The target was a CopG family transcriptional regulator.

Target sequence: MASAQQFNSPGCSCCEQYASYLRENITGDLSETVPDDIQAVKQEYGIPEDLQSCHTLVLTDYVVEGHVPVEVIARLLDENPPIDGVALPGMPSGTPGMGGEKDGSLSIYAIDGDKAGAEYTEV

Starting nanobody, numbered sequentially along the chain: QVQLVESGGGLVQPGGSLRLSCAASGFRFDNWYMNWVRQPPGKGLEWVSDIDPNGNKETYADSVEGRFTIIRDNDKKMVYLQMTSLKTEDTAVYYCARGGHSDSGDYYPYYFDYEGQGTQVTVSS

Modelled complex:
Amino acid sequence: MASAQQFNSPGCSCCEQYASYLRENITGDLSETVPDDIQAVKQEYGIPEDLQSCHTLVLTDYVVEGHVPVEVIARLLDENPPIDGVALPGMPSGTPGMGGEKDGSLSIYAIDGDKAGAEYTEV
Amino acid sequence: QVQLVESGGGLVQPGGSLRLSCAASGFRFDNWYMNWVRQPPGKGLEWVSDIDPNGNKETYADSVEGRFTIIRDNDKKMVYLQMTSLKTEDTAVYYCARGGHSDSGDYYPYYFDYEGQGTQVTVSS
């Protein structure tokens, strides 16, 4: 399994909690970086503005934006669809790395060039 | 595109009240913690308050707790700051901001990727 790299916003405690969640739930290595310009990172990986979160996770073949549960990441890697990645926008309560309780289902969106923003799944 | 537009500032006497408003657009407002921060004259930014995405948990800086109330309306995509018992020390430009959160006691590490233009609050006799 290729290494994973997580780019965090500066001073972001929920970003660090998400990284801890990943380390407890995946078998690969995870590196965390606070880049000089996280917006430049998001632009490099094609993260649409309305799908952005506080951190960006980069895998070998996919980008994962935001507090996405590991079962969704596992499905993405297993199915290997021809998309760029997935996003859970913002910092919703009750998602991995966040406090509180989820209030209903949350849509996870595809990052897919011209088709960005289509729903990939619900959690 | 993300926009945050603050309003409701003004001149008020000590002990007075004001309600600040922040109109949000261009992002999935219901998925974000929202914050008020302020910049007193000649000083850096001070975090004032945050509210979780669902509006269930509010946190405040020690200097404003008991006097200020943060409120959000997810249907209207609005954040408010109800200020009462205002002091001259509350004089500042107040900014609405998305992002930033911590449960770390009396101080919050801040992350704010977008801020509005701000609204001036002046508390003077």
């Amino acid at each position: 399994m290729a290494s994973a790299q997580q780019f965090n916003s500066p001073g972001c405690s929920c970003c660090e909690q998400y990284a801890s969640y990943l380390r407890e739930n995946i078998t690969g290595d995870l590196s965390e970086t606070v880049p000089d310009d996280i917006q430049a990172v998001k632009q490099e990986y094609g993260i649409p503005e309305d799908l952005q979160s506080c951190h960006t996770l980069v895998l070998t073949d996919y980008v994962v934006e935001g507090h996405v549960p590991v079962e969704v990441i596992a499905r993405l890697l297993d199915e290997n669809p021809p998309i760029d990645g997935v996003a859970l926008p913002g910092m919703p309560s009750g998602t991995p790395g966040m406090g509180g309780e989820k209030d209903g289902s949350l849509s996870i969106y595809a990052i897919d060039g011209d088709k960005a923003g289509a729903e990939y799944t619900e959690v | 595109q993300v926009q945050l537009v603050e309003s409701g500032g003004g001149l008020v006497q000590p002990g007075g009240s004001l309600r600040l408003s922040c109109a949000a657009s261009g992002f999935r407002f219901d998925n974000w913690y929202m914050n008020w921060v302020r910049q007193p004259p000649g000083k850096g930014l001070e975090w004032v308050s945050d509210i979780d995405p669902n509006g269930n948990k509010e946190t405040y800086a020690d200097s404003v707790e008991g006097r200020f109330t943060i409120i959000r309306d997810n249907d209207k995509k609005m954040v408010y700051l109800q200020m009462t018992s205002l002091k001259t020390e509350d004089t500042a430009v107040y900014y609405c901001a998305r992002g930033g959160h911590s449960d770390s006691g009396d101080y919050y590490p801040y992350y704010f990727d977008y801020e509005g233009q701000g609204t001036q609050v002046t508390v003077s006799s």

Every structure and binding outcome described here was computed rather than measured.

The first variant combined N54E and G99L in the nanobody, and its predicted binding was weaker. Binder Asn54 had rested against target Asp103, while Gly99 grazed target Met91. The model could not place the variant reliably, so its contacts are unknown, although a glutamate beside Asp103 would plausibly be repelled.

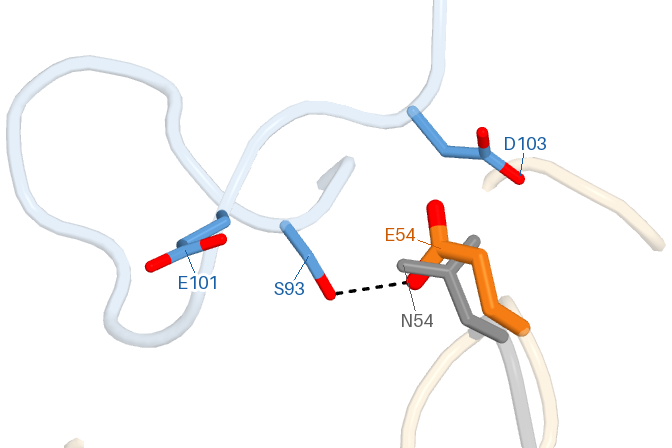
N54E with target Ser93, Glu101 and Asp103, showing the old side chain in gray, the new one in orange and target residues in blue. The close-ups each come from a single predicted structure, whose polar contacts are dashed; a bond that most other predictions lack is treated as absent in the text.

With R28N and P53L, the nanobody was predicted to bind far worse than the start. Its Arg28 had formed a salt bridge with target Asp50, lain against Pro89 and Tyr109, and hydrogen-bonded to that tyrosine. Its Pro53 had skimmed the target loop at Met91, Pro92 and Ser93. No dependable pose emerged to show which substitution mattered.

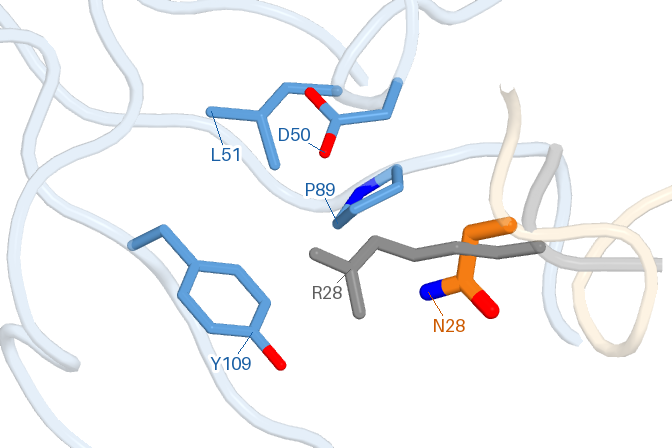
R28N with target Asp50, Leu51, Pro89 and Tyr109.

Pairing N31T with P53L made binding less likely, by the model. Binder Asn31 had hydrogen-bonded to the backbone of target Pro89, nestled against Pro89 and Pro92, and joined Met91 through a main-chain hydrogen bond. A branched threonine may fit this loop poorly, but the variant's placement was too uncertain to tell.

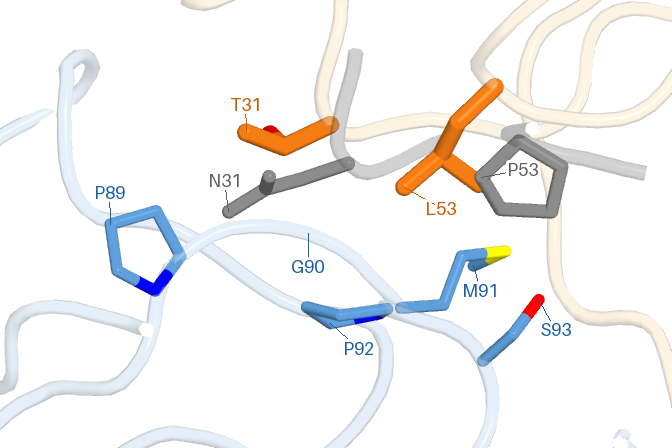
N31T and P53L beside the target loop from Pro89 to Ser93.

Predicted binding was much weaker with P53Y and Y114R. Both original residues were peripheral, Pro53 brushing the target's Met91 loop and Tyr114 just reaching target Glu49. Such light contacts do not explain so large a loss, and the new ones could not be assigned.

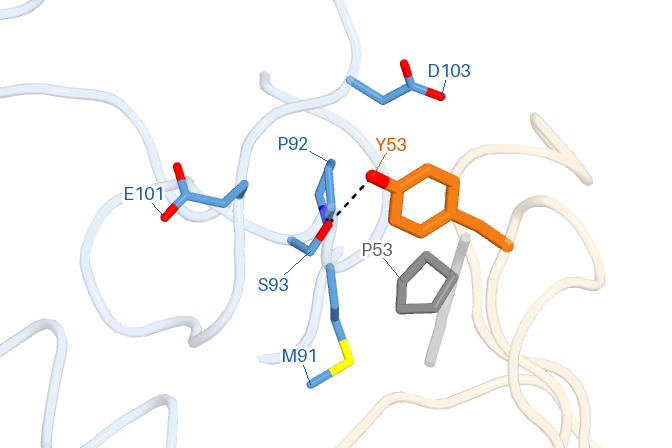
P53Y with target Met91, Pro92, Ser93, Glu101 and Asp103.

R28N together with P53Y was also predicted to bind far worse, and gave no trustworthy pose. The short, neutral asparagine could not reproduce the arginine's salt bridge to target Asp50, but its effect could not be separated from that of replacing the binder's rigid Pro53.

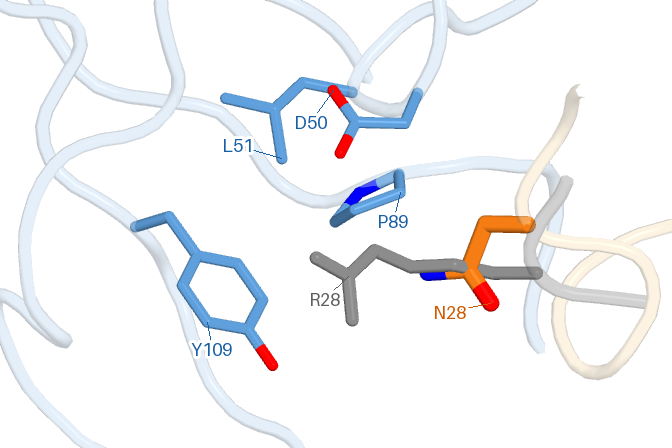
R28N near target Asp50, Leu51, Pro89 and Tyr109.

The model rated a variant carrying N31L and W32S much less likely to bind, leaving the start as the current lead. Binder Trp32 had covered target Ser53, Gly90 and Met91. The new arrangement was uncertain, but serine offers little of that packing surface, and a leucine side chain cannot hydrogen-bond as Asn31 did.

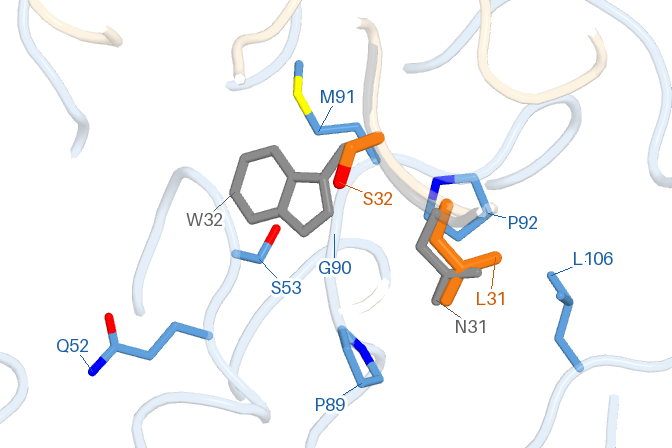
N31L and W32S laid onto the earlier design's pose, with target Ser53, Pro89, Gly90, Met91 and Pro92.

R28H with H101N gave much stronger predicted binding and became the current lead. Binder His28 still lay against target Pro89 and Tyr109, although the salt bridge to Asp50 and the hydrogen bond to Tyr109 were gone. Binder His101 had grazed target Ser13, whereas Asn101 had no consistent partner. The salt bridge was evidently dispensable. A compact ring may suit the proline and tyrosine surface better than a flexible arginine, but neither substitution can be credited alone.

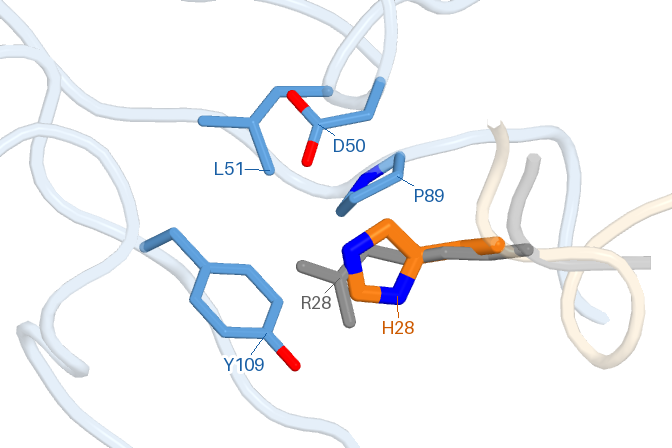
R28H with target Asp50, Leu51, Pro89 and Tyr109.

Adding Y33F and D106G to that lead left predicted binding essentially unchanged, and neither was kept. Binder Phe33 met target Met91 and Met98 just as the tyrosine had, suggesting that the hydroxyl added little against these nonpolar side chains. Binder Gly106 gave up only a glancing contact with target Gly11.

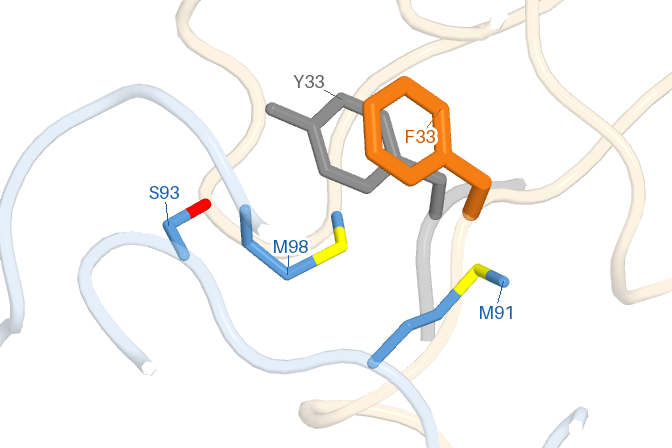
Y33F with target Met91, Ser93 and Met98.

The N31R and Y110D variant was predicted to bind far worse than the current lead. Binder Arg31 retained the proline contacts and the main-chain bond to target Met91, but hydrogen-bonded to the backbone of Ser107 instead of Pro89. Binder Asp110 settled against target Gly11, where the tyrosine had brushed Pro10. Arginine may overreach the site that asparagine fits, though the new charge at 110 could also have contributed.

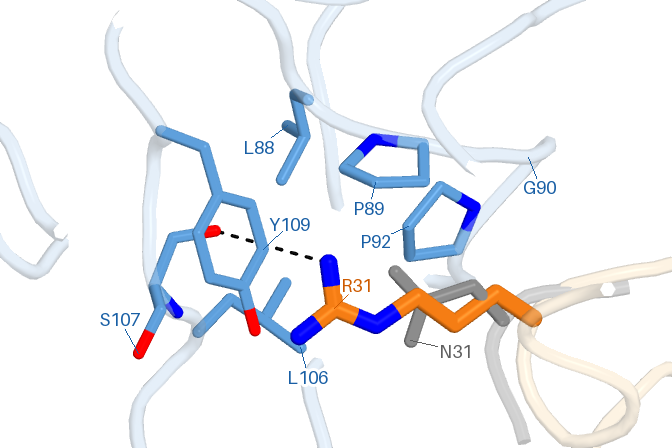
N31R with target Pro89, Pro92, Leu106 and Ser107.

Y33P and P109D made binding more likely, by the model, and both were carried forward into the current lead. Binder Pro33 stayed on target Met91 but no longer reached Met98, and Asp109 lightly touched target Gly11, where the proline had made no lasting contact. Binder Tyr111 also regained a hydrogen bond to target Ser9 that had been present at the start. Proline might stiffen the backbone beside Asn31 and Trp32, or the change at 109 might help seat Tyr111.

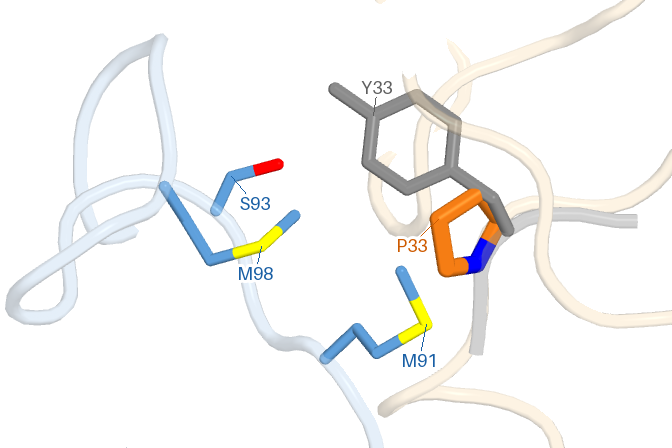
Y33P with target Met91, Ser93 and Met98.

Restoring two starting residues through P33Y and N101H weakened predicted binding. Binder Tyr33 recovered the contact with target Met98, while His101 grazed only Ser13, where Asn101 had by now been grazing target Met91 too. The bond from binder Tyr111 to target Ser9 disappeared despite the retained Asp109, suggesting that the aspartate alone could not secure it.

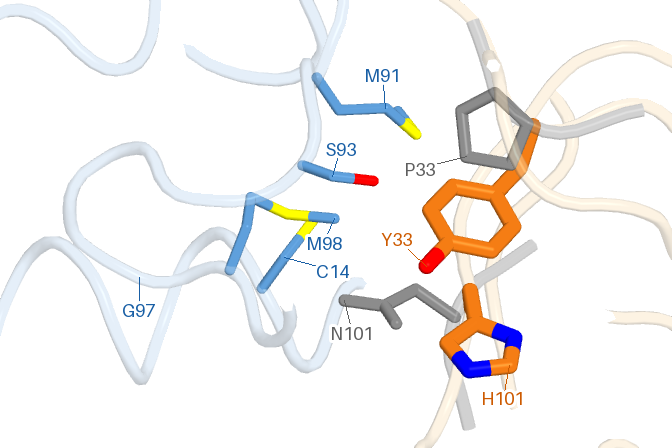
P33Y and N101H with target Cys14, Met91, Ser93, Gly97 and Met98.

For F27T with P53L, predicted binding was far weaker. Binder position 27 remained in faint contact with target Asp50, but Leu53 pressed against target Pro92 and the nanobody shifted. Its Asn54 gained a hydrogen bond to target Asp103, while its Val2 left Glu49 and its Tyr111 lost the bond to Ser9. Closer contact at one edge seems to have cost contacts elsewhere.

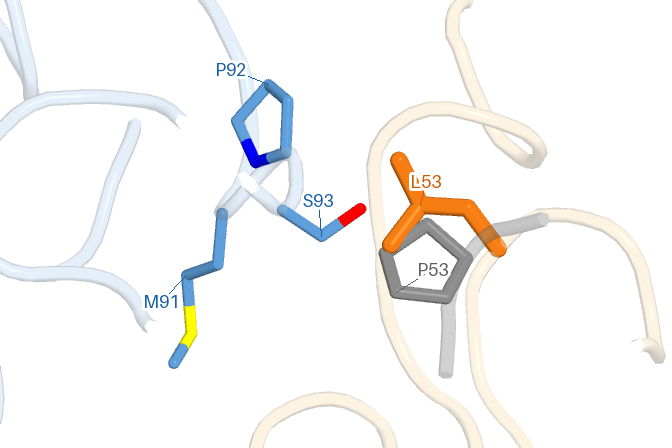
P53L with target Met91, Pro92 and Ser93.

N31K and D109T produced a variant predicted to bind much worse. Binder Lys31 kept the main-chain bond to target Met91 and lay along Pro92 and Leu106, but lost both packing and hydrogen bonding with Pro89. Binder Thr109 merely skimmed target Pro10 and Gly11, and Tyr111 again lost its bond to Ser9. Either loss could have contributed.

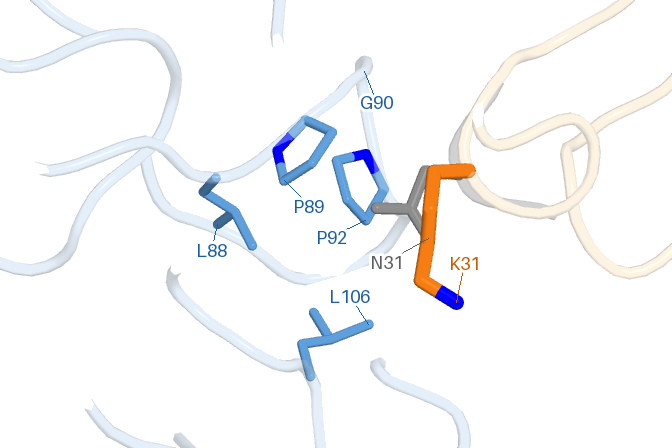
N31K with target Leu88, Pro89, Gly90, Pro92 and Leu106.

Combining N31Y with W32L made binding far less likely, by the model, and no reliable pose was found. Leucine is hydrophobic but may be too small to replace the broad indole face over target Ser53, Gly90 and Met91. The accompanying change at binder position 31 left that interpretation open.

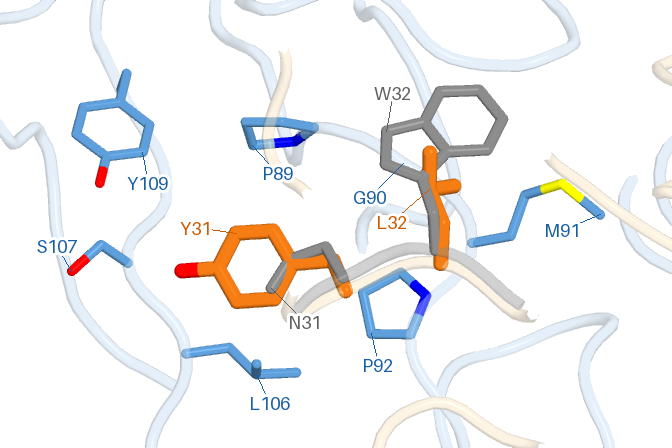
N31Y and W32L laid onto the earlier design's pose, with target Pro89, Gly90, Met91, Pro92 and Leu106.

When N31Y was paired with P53H, predicted binding was about the same as for the current lead, which was retained. Binder Tyr31 kept the main-chain bond to target Met91, spread over Leu88, Pro89, Pro92 and Leu106, and bonded to the backbone of Ser107 in place of Pro89. Binder His53 lay against target Pro92 and Ser93 and bonded to the Ser93 backbone. New hydrogen bonds also joined binder Asp52 to target Ser93 and binder Asn56 to target Asp103. These gains may have offset the lost bond. Both positions could thus accept a larger residue, which points toward W32L as a liability in the preceding variant.

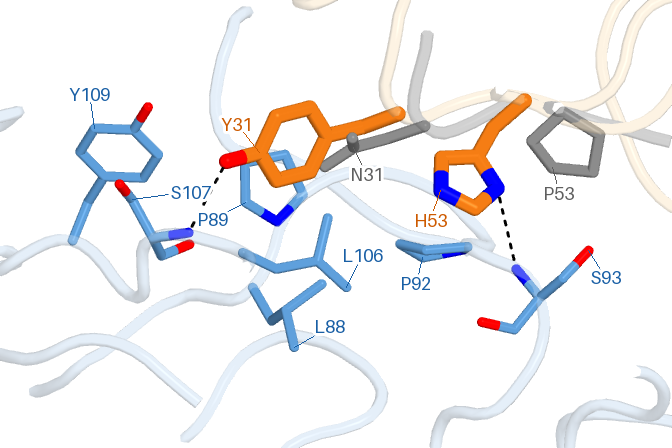
N31Y and P53H with target Leu88, Pro89, Pro92, Ser93, Leu106 and Ser107.

H28T and N31I sharply weakened predicted binding. Binder Thr28 lost the histidine's contacts with target Pro89 and Tyr109 and only brushed Asp50. Binder Ile31 touched target Pro89 and Gly90 without the asparagine's hydrogen bonds, and Val2 came away from target Glu49. Both substitutions plausibly loosened the hold around Pro89.

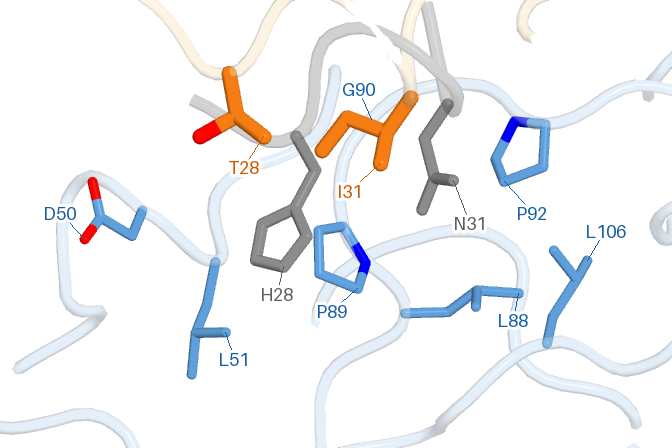
N31I and H28T with target Asp50, Pro89, Gly90 and Pro92.

The variant with G99M and Y111K was predicted to bind far worse. Binder Tyr111 had bonded to target Ser9 and rested against Ser9, Cys12 and Cys54, whereas Lys111 scarcely reached Pro10. Binder Met99 made fuller contact with target Met91 than the glycine had. Losing the aromatic ring and its hydroxyl is the simplest explanation, though crowding by the methionine cannot be excluded.

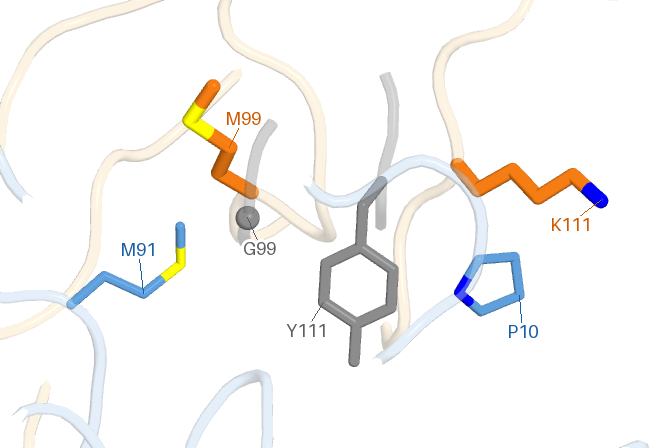
Y111K and G99M with target Pro10 and Met91, the old binder laid onto the new pose.

With N31H and P33Y, binding was less likely, by the model. Binder His31 preserved the asparagine's interactions and added contact with target Gly90 and Leu106, while Tyr33 again reached target Met98. Binder Val2 and Asn54 gained hydrogen bonds to target Glu49 and Ser93, respectively. The apparent cost was the bond from binder Tyr111 to target Ser9, lost in both variants that restored Tyr33, though the contacts do not fully explain the outcome.

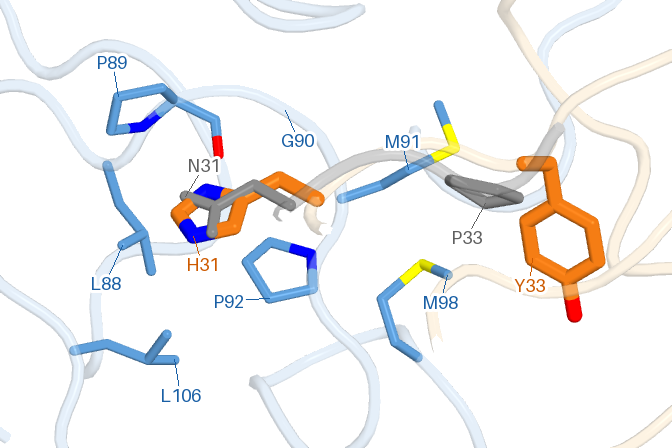
N31H and P33Y with target Pro89, Gly90, Met91, Pro92, Met98 and Leu106.

The best design overall carried R28H, Y33P, H101N and P109D. It had a confidently modelled interface and was predicted to bind far better than the start.

Its sequence: QVQLVESGGGLVQPGGSLRLSCAASGFHFDNWPMNWVRQPPGKGLEWVSDIDPNGNKETYADSVEGRFTIIRDNDKKMVYLQMTSLKTEDTAVYYCARGGNSDSGDYYDYYFDYEGQGTQVTVSS

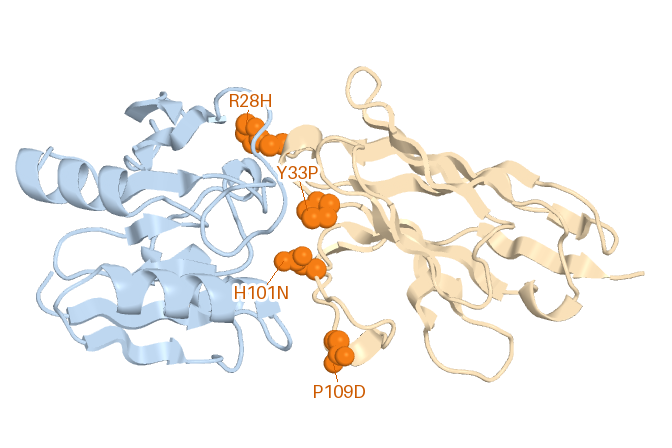
The whole final complex, with the target pale blue, the binder pale orange and side chains that differ from the start as orange spheres.

Taken together, the predictions favored a binder that gripped the target loop from Pro89 to Pro92. On the binder, that meant a compact histidine at 28 against target Pro89 and Tyr109, an asparagine at 31 bonding to the loop's backbone, a broad tryptophan at 32, and a proline at 33 against target Met91. Binder Tyr111 supplied a ring and a hydrogen bond at the target patch of Ser9, Cys12 and Cys54. At the edges, binder Val2 and Tyr114 met target Glu49, and a neutral Asn54 met target Asp103. Binder Asn101 and Asp109 accompanied the gains while making little contact.

Because substitutions came in pairs, these individual preferences remain inferences. The predictions disfavored variants that removed the aromatic rings at binder positions 32 or 111, put asparagine or threonine at 28, or placed long cationic, branched aliphatic or threonine side chains at 31. Leucine and tyrosine at 53 also fared poorly, and Asn31 and Pro53 were replaced without predicted cost only together, by a tyrosine and a histidine that both packed against the target and hydrogen-bonded to its backbone.